Side-chain replacements in a minibinder for a Pseudomonas aeruginosa Hpt protein

This site posed the problem of covering a largely nonpolar helical surface while accommodating the histidine and arginines beside it. Burying nonpolar groups is generally favorable, but burying a charge is costly unless it finds a partner. The target was an Hpt domain-containing protein from Pseudomonas aeruginosa, possibly a single domain of it, and the binder had 88 residues. All structures and binding effects described here were computed, and none was measured.

Target sequence: MEAITGGEPAALQRLLETLLASSRDDRTRLAELLELADLQGVAELAHRIKGAARVVGSSLLVESCSCLEKACQNPSESSERIANLASSLEGRLSAFEISISTELAKL

Starting binder sequence: SNEFSEEERRLIKELAKKLKDIAKKNPPLKKTRKKFVKVVKSGKLDADELEKILDEIVDIIFESGEIGKVDGRLLLQILLIIQRKLQQ

The starting binder used two helices. On helix 3, D55 hydrogen-bonded to target H47, D59 formed a salt bridge with target R54, and V58 and F62 lay against that arginine. On helix 4, L75, L76 and L80 covered a patch comprising target I4, L15, T18, L19, A52, V55 and V56, while R73 hydrogen-bonded to the backbone of target I4 and G6. Each design was made from, and compared with, the best design so far. Below, residues belong to the binder unless labelled as the target's.

Design 1. The predicted effect of L80->Q/Q83->H was strongly negative. L80 had contacted target T18 and L19, whereas glutamine kept only T18. H83 rested against target R48, which Q83 had only grazed. Losing nonpolar cover over target L19 was a plausible cause, although the replacements were not tested separately.

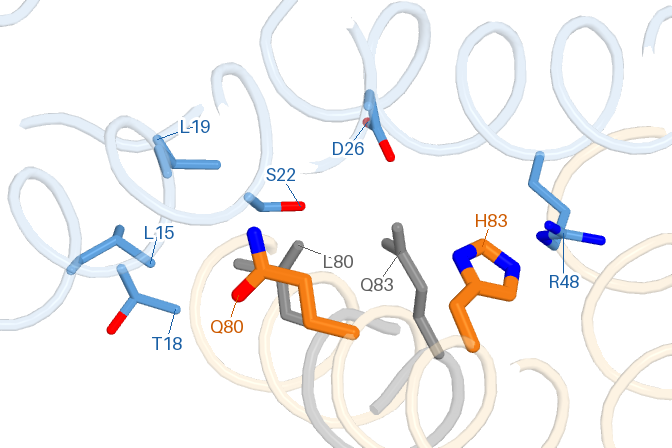
L80->Q/Q83->H near target T18, L19 and R48, with old side chains gray, new ones orange and target residues blue. The close-ups each come from a single predicted structure, whose polar contacts are dashed; the text follows the consensus of the predictions, so the two can differ.

Design 2. F62->Y/G72->R was predicted to be helpful. Y62 lay against target R54 as phenylalanine had. G72 had scarcely reached the target, but arginine contacted target A3 and V55 and hydrogen-bonded to the backbone of target R54 and V55. Its long chain and terminal donors probably suited this helix end, where backbone carbonyls tend to be exposed. Both replacements were carried forward, without the gain being assignable to either alone.

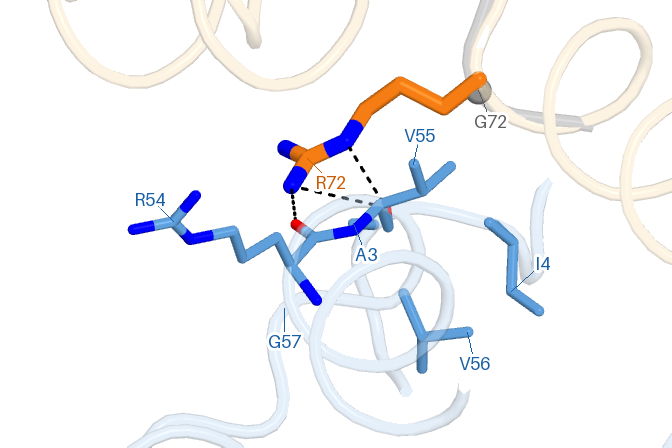
G72->R near target A3, R54 and V55.

Design 3. With Y62->D/L76->R, a much weaker binder was expected. No reliable binding arrangement emerged, so the new contacts could not be read. L76 had sat among target I4, L15, L19, A52 and V56, where a charge would probably lack a partner. The loss of the ring beside target R54 may also have contributed.

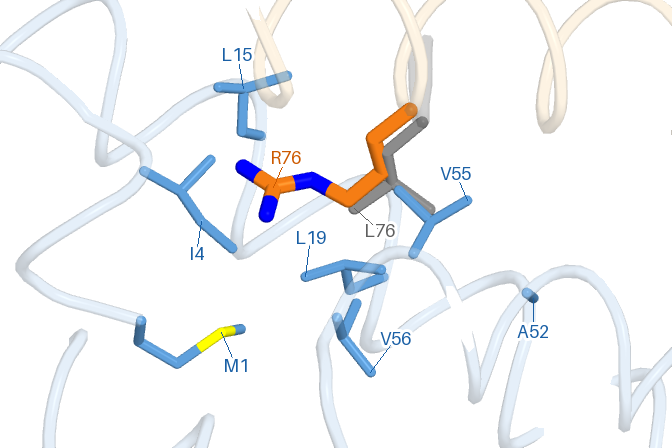
L76->R near target L15, L19, A52 and V56.

Design 4. Y62->F/R72->L was predicted to be very harmful. F62 still lay against target R54. L72 kept contact with target V55 but lost target A3 and the backbone hydrogen bonds, which a leucine side chain cannot make. Those losses offered a likely explanation, though the tyrosine hydroxyl was removed at the same time.

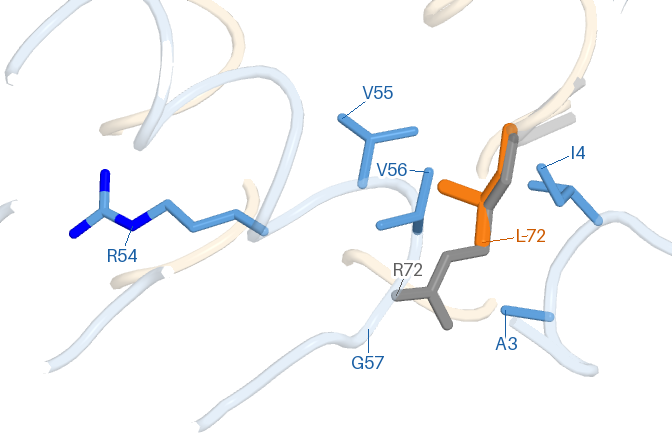
R72->L near target A3, R54 and V55.

Design 5. For L75->Y/Q77->L, the predicted effect was strongly negative. L75 had rested on target V55, and Q77 had only brushed target L15. The new complex could not be modelled with confidence. Tyrosine may have been too bulky beside the valine, but no contacts were available to support this.

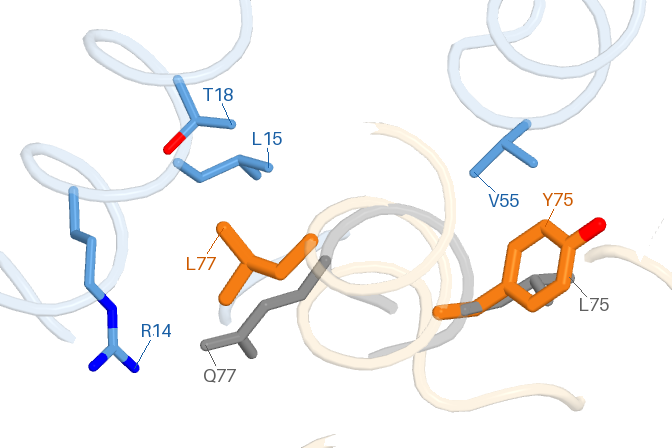
L75->Y/Q77->L near target L15, T18 and V55.

Design 6. R72->A/R73->P was predicted to be harmless, with no clear gain. A72 touched only target A3 and P73 only target I4, and the backbone hydrogen bonds of both arginines disappeared. Q83 also lost a hydrogen bond to target S22. New contacts of Y62, I67 and L79 with target V62, V55 and G51, respectively, may have compensated. The design was not carried forward.

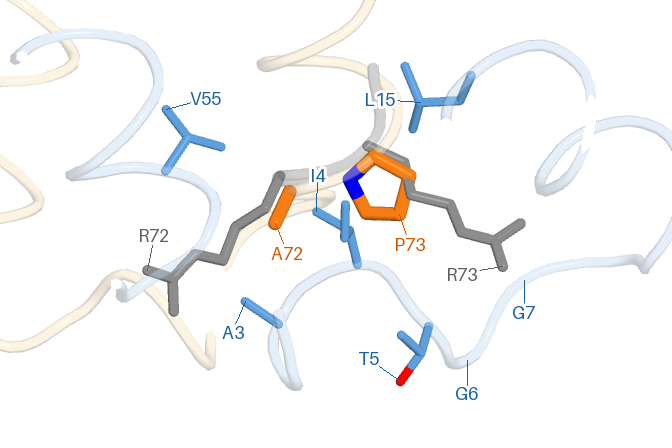
R72->A/R73->P near target A3, I4 and G6.

Design 7. R72->A/R73->L was expected to give a much weaker binder. Both arginines' hydrogen bonds were again lost, although L73 contacted target I4, G6 and L15. Only position 73 differed from design 6, so proline was favored over leucine here despite touching less of the target. Contacts at that position did not explain this; proline may have stabilized the first turn of helix 4.

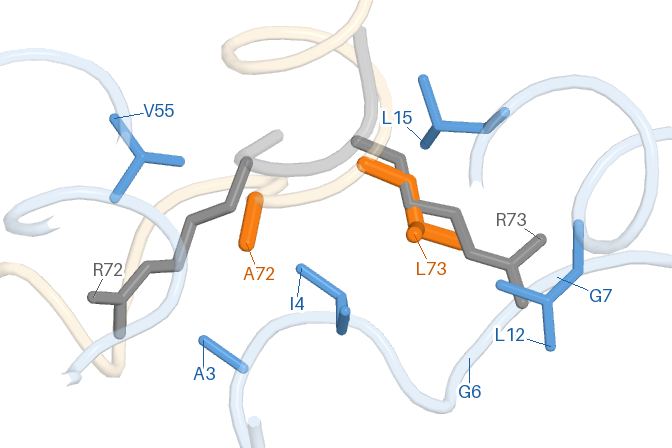
R72->A/R73->L near target A3, I4, G6 and L15.

Design 8. The predicted effect of I67->M/R73->P was positive. In the loop, I67 had only skimmed target R54, whereas the longer, flexible methionine settled against target V55. P73 kept contact with target I4, and Q83 exchanged its hydrogen bond to target S22 for one to the backbone of target R48. Added nonpolar contact and a stiffer helix start could both have helped. This became the best design so far, retaining Y62 and R72.

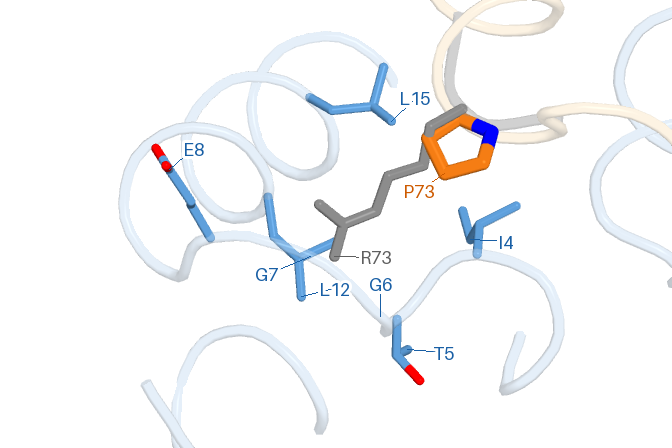
R73->P near target I4, G6 and L15.

Design 9. R72->Q/L76->F was predicted to be very harmful. Q72 still hydrogen-bonded to the backbone of target V55 but no longer reached target A3 or R54. F76 contacted target T18, L19 and A52, giving up target L15 and V56. E63 lost a salt bridge with target R54, and Q77 and L80 also lost contacts, suggesting that the ring disturbed the surrounding fit.

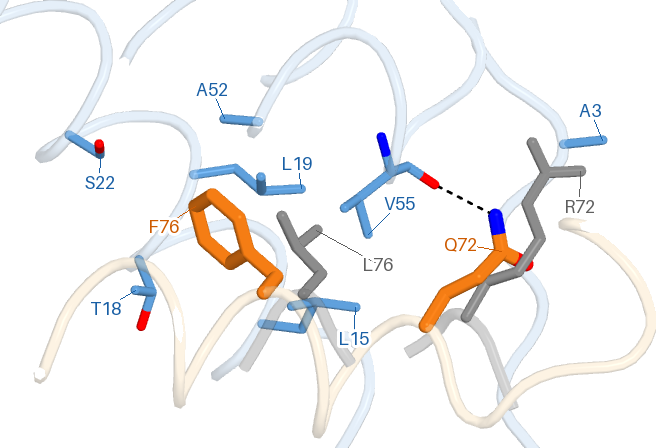
R72->Q/L76->F near target L15, T18, L19, A52 and V55.

Design 10. R72->V/Q77->Y left the predicted binding essentially unchanged. V72 kept only the contact with target V55, while Y77 extended beyond target L15 to target I4, R14 and T18. The binder moved on the surface, and R84 gained a salt bridge with target D25. These additions may have offset the lost arginine hydrogen bonds. Neither replacement was kept.

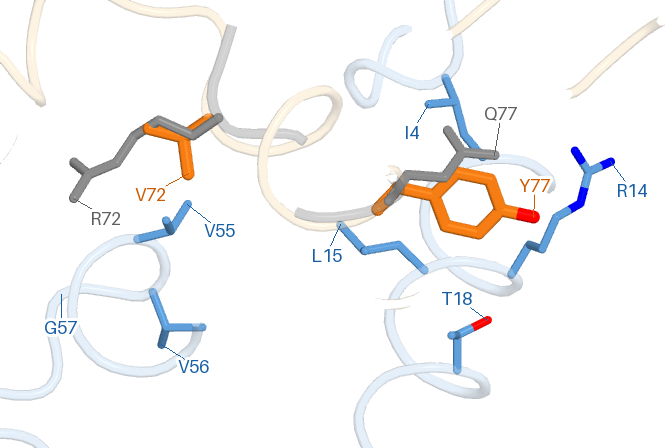
R72->V/Q77->Y near target I4, R14, L15, T18 and V55.

Design 11. A much weaker binder was expected from L75->W/L76->I. The leucines had covered target L15, L19, A52, V55 and V56, and no dependable placement was found without them. Both new residues were hydrophobic, so a mismatch in size or branching seemed more likely than one in polarity.

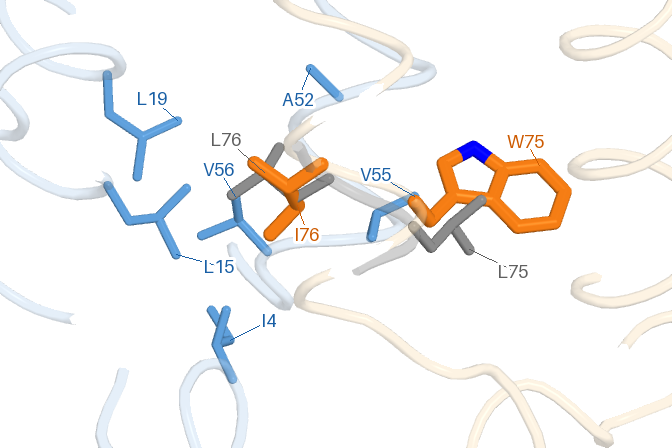
L75->W/L76->I near target L15, L19, V55 and V56.

Design 12. V58->A/L79->K had a strongly negative predicted effect. Alanine hardly reached target R54 and V55, which valine had contacted. L79 had covered target G51 and A52, whereas lysine lay against target G51 and V55, and the E63 salt bridge was lost. The small target residues left room for a nonpolar side chain but presumably offered little to a charged one.

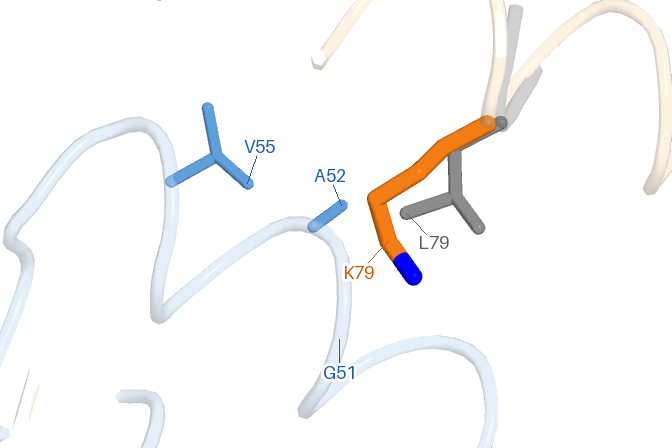
L79->K near target G51, A52 and V55.

Design 13. E51->M/V58->S was predicted to be harmful. Neither residue at position 51 made lasting contact with the target. S58, like alanine before it, largely withdrew from target R54 and V55, and the E63 salt bridge again disappeared. Together with design 12, this suggested that valine's bulk helped seat helix 3.

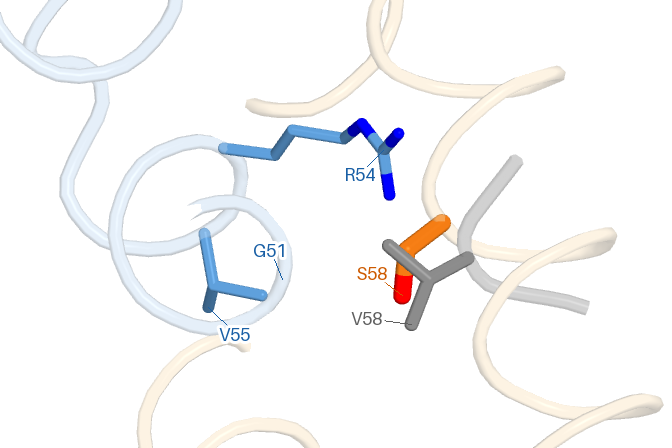
V58->S near target G51, R54 and V55.

Design 14. The predicted effect of Y62->D/E63->I was neutral. I63 lost the salt bridge with target R54, but D62 formed one and stayed in contact with that arginine. The acid's role had apparently passed to the neighboring position. This tolerance of D62 pointed to R76 as the likelier problem in design 3. The best design so far remained design 8.

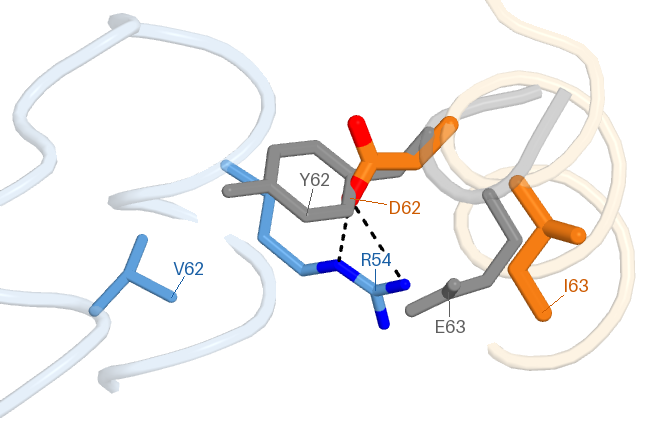
Y62->D/E63->I near target R54 and V62.

Design 15. M67->A/L75->K was expected to yield a much weaker binder. Both original residues had contacted target V55, and the altered binder could not be positioned reliably. Shortening one and charging the other probably deprived that valine of its nonpolar surroundings.

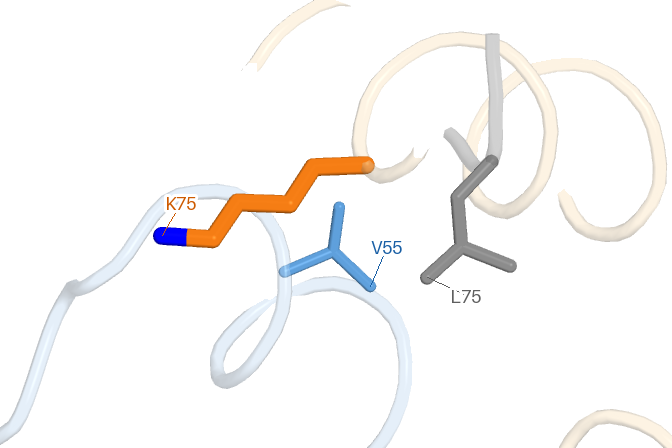
L75->K near target V55.

Design 16. D55->H/M67->Q was predicted to be very harmful. H55 lay against target R48, abandoning the hydrogen bond that aspartate had made with target H47. The polar Q67 had no persistent target contact, and R72 lost its hydrogen bond to the backbone of target V55. Either replacement could have accounted for the decline.

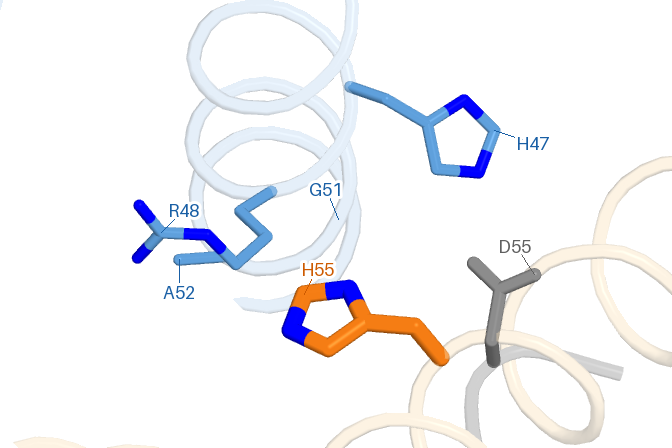
D55->H near target H47 and R48.

Design 17. For R72->K/L76->F, the predicted effect was strongly negative. Lysine kept the backbone hydrogen bond to target V55 but lost target A3 and R54. F76 retained leucine's partners and added target V55, yet the binder was displaced, and E63, Q77 and L80 lost contacts. As in design 9, the ring seemed to fit at its neighbors' expense, although position 72 changed in both cases.

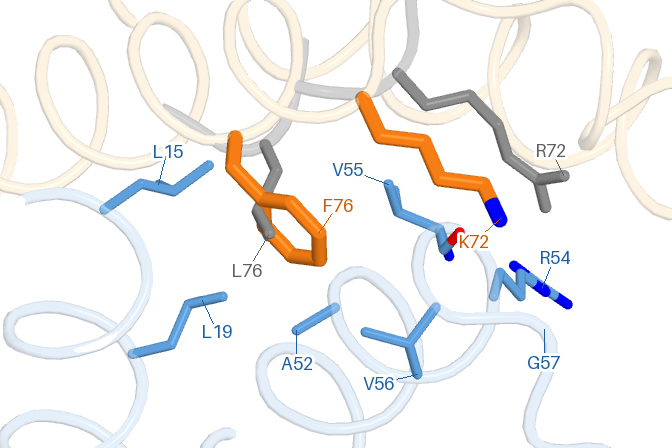
R72->K/L76->F near target L15, L19, A52, R54 and V55.

Design 18. E51->K/M67->V was expected to give a weaker binder. K51 made only marginal contact with target H47, and V67 fell short of the firm contact that methionine had made with target V55. A short, branched side chain probably could not span the gap from the loop, though the charge reversal at position 51 may also have mattered.

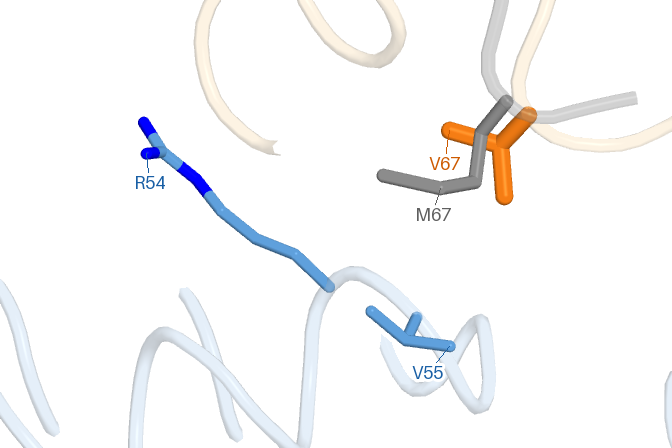
M67->V near target R54 and V55.

Design 19. D59->Q/L76->I was predicted to be very harmful. Q59 stayed against target R54 but, being neutral, could not form a salt bridge, and the E63 bridge was also lost. I76 exchanged target A52 for target V55, while Q77 left target L15. Both lost charge pairing and altered side-chain shape were plausible causes.

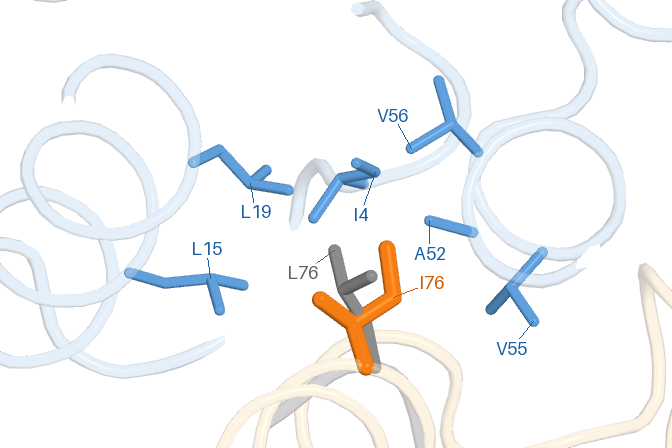
L76->I near target L15, L19, A52 and V55.

Design 8 was the best overall. It carried F62->Y/I67->M/G72->R/R73->P, had a confidently modelled interface, and was expected to be a much stronger binder than the starting design.

Final binder sequence: SNEFSEEERRLIKELAKKLKDIAKKNPPLKKTRKKFVKVVKSGKLDADELEKILDEIVDIIYESGEMGKVDRPLLLQILLIIQRKLQQ

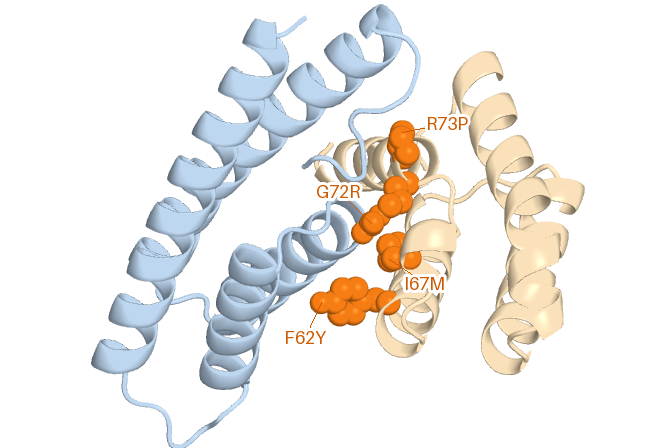
The final complex, with the target pale blue, the binder pale orange and side chains that differ from the start shown as orange spheres.

The predictions favored a closely fitted aliphatic center: L76 among target L15, L19, A52 and V56, L79 over target G51 and A52, and L80 against target T18 and L19. Around target V55, they favored V58, L75 and the long, nonpolar M67. Because replacements came in pairs, these individual preferences remained inferences.

At the edges, the predictions favored D55 as a hydrogen-bond partner for target H47 and acids facing target R54, namely D59 with either E63 or D62. R72 supplied hydrogen bonds to the target backbone, although it could be exchanged without predicted loss when other contacts formed. Proline suited position 73 near the start of helix 4, and Q83 reached the backbone of target R48. The changes to avoid, according to the predictions, were charged or polar residues in place of the central leucines, aromatic rings at 75 or 76, isoleucine at 76, shorter side chains at 58 or 67, and removal of the acids at 55 or 59.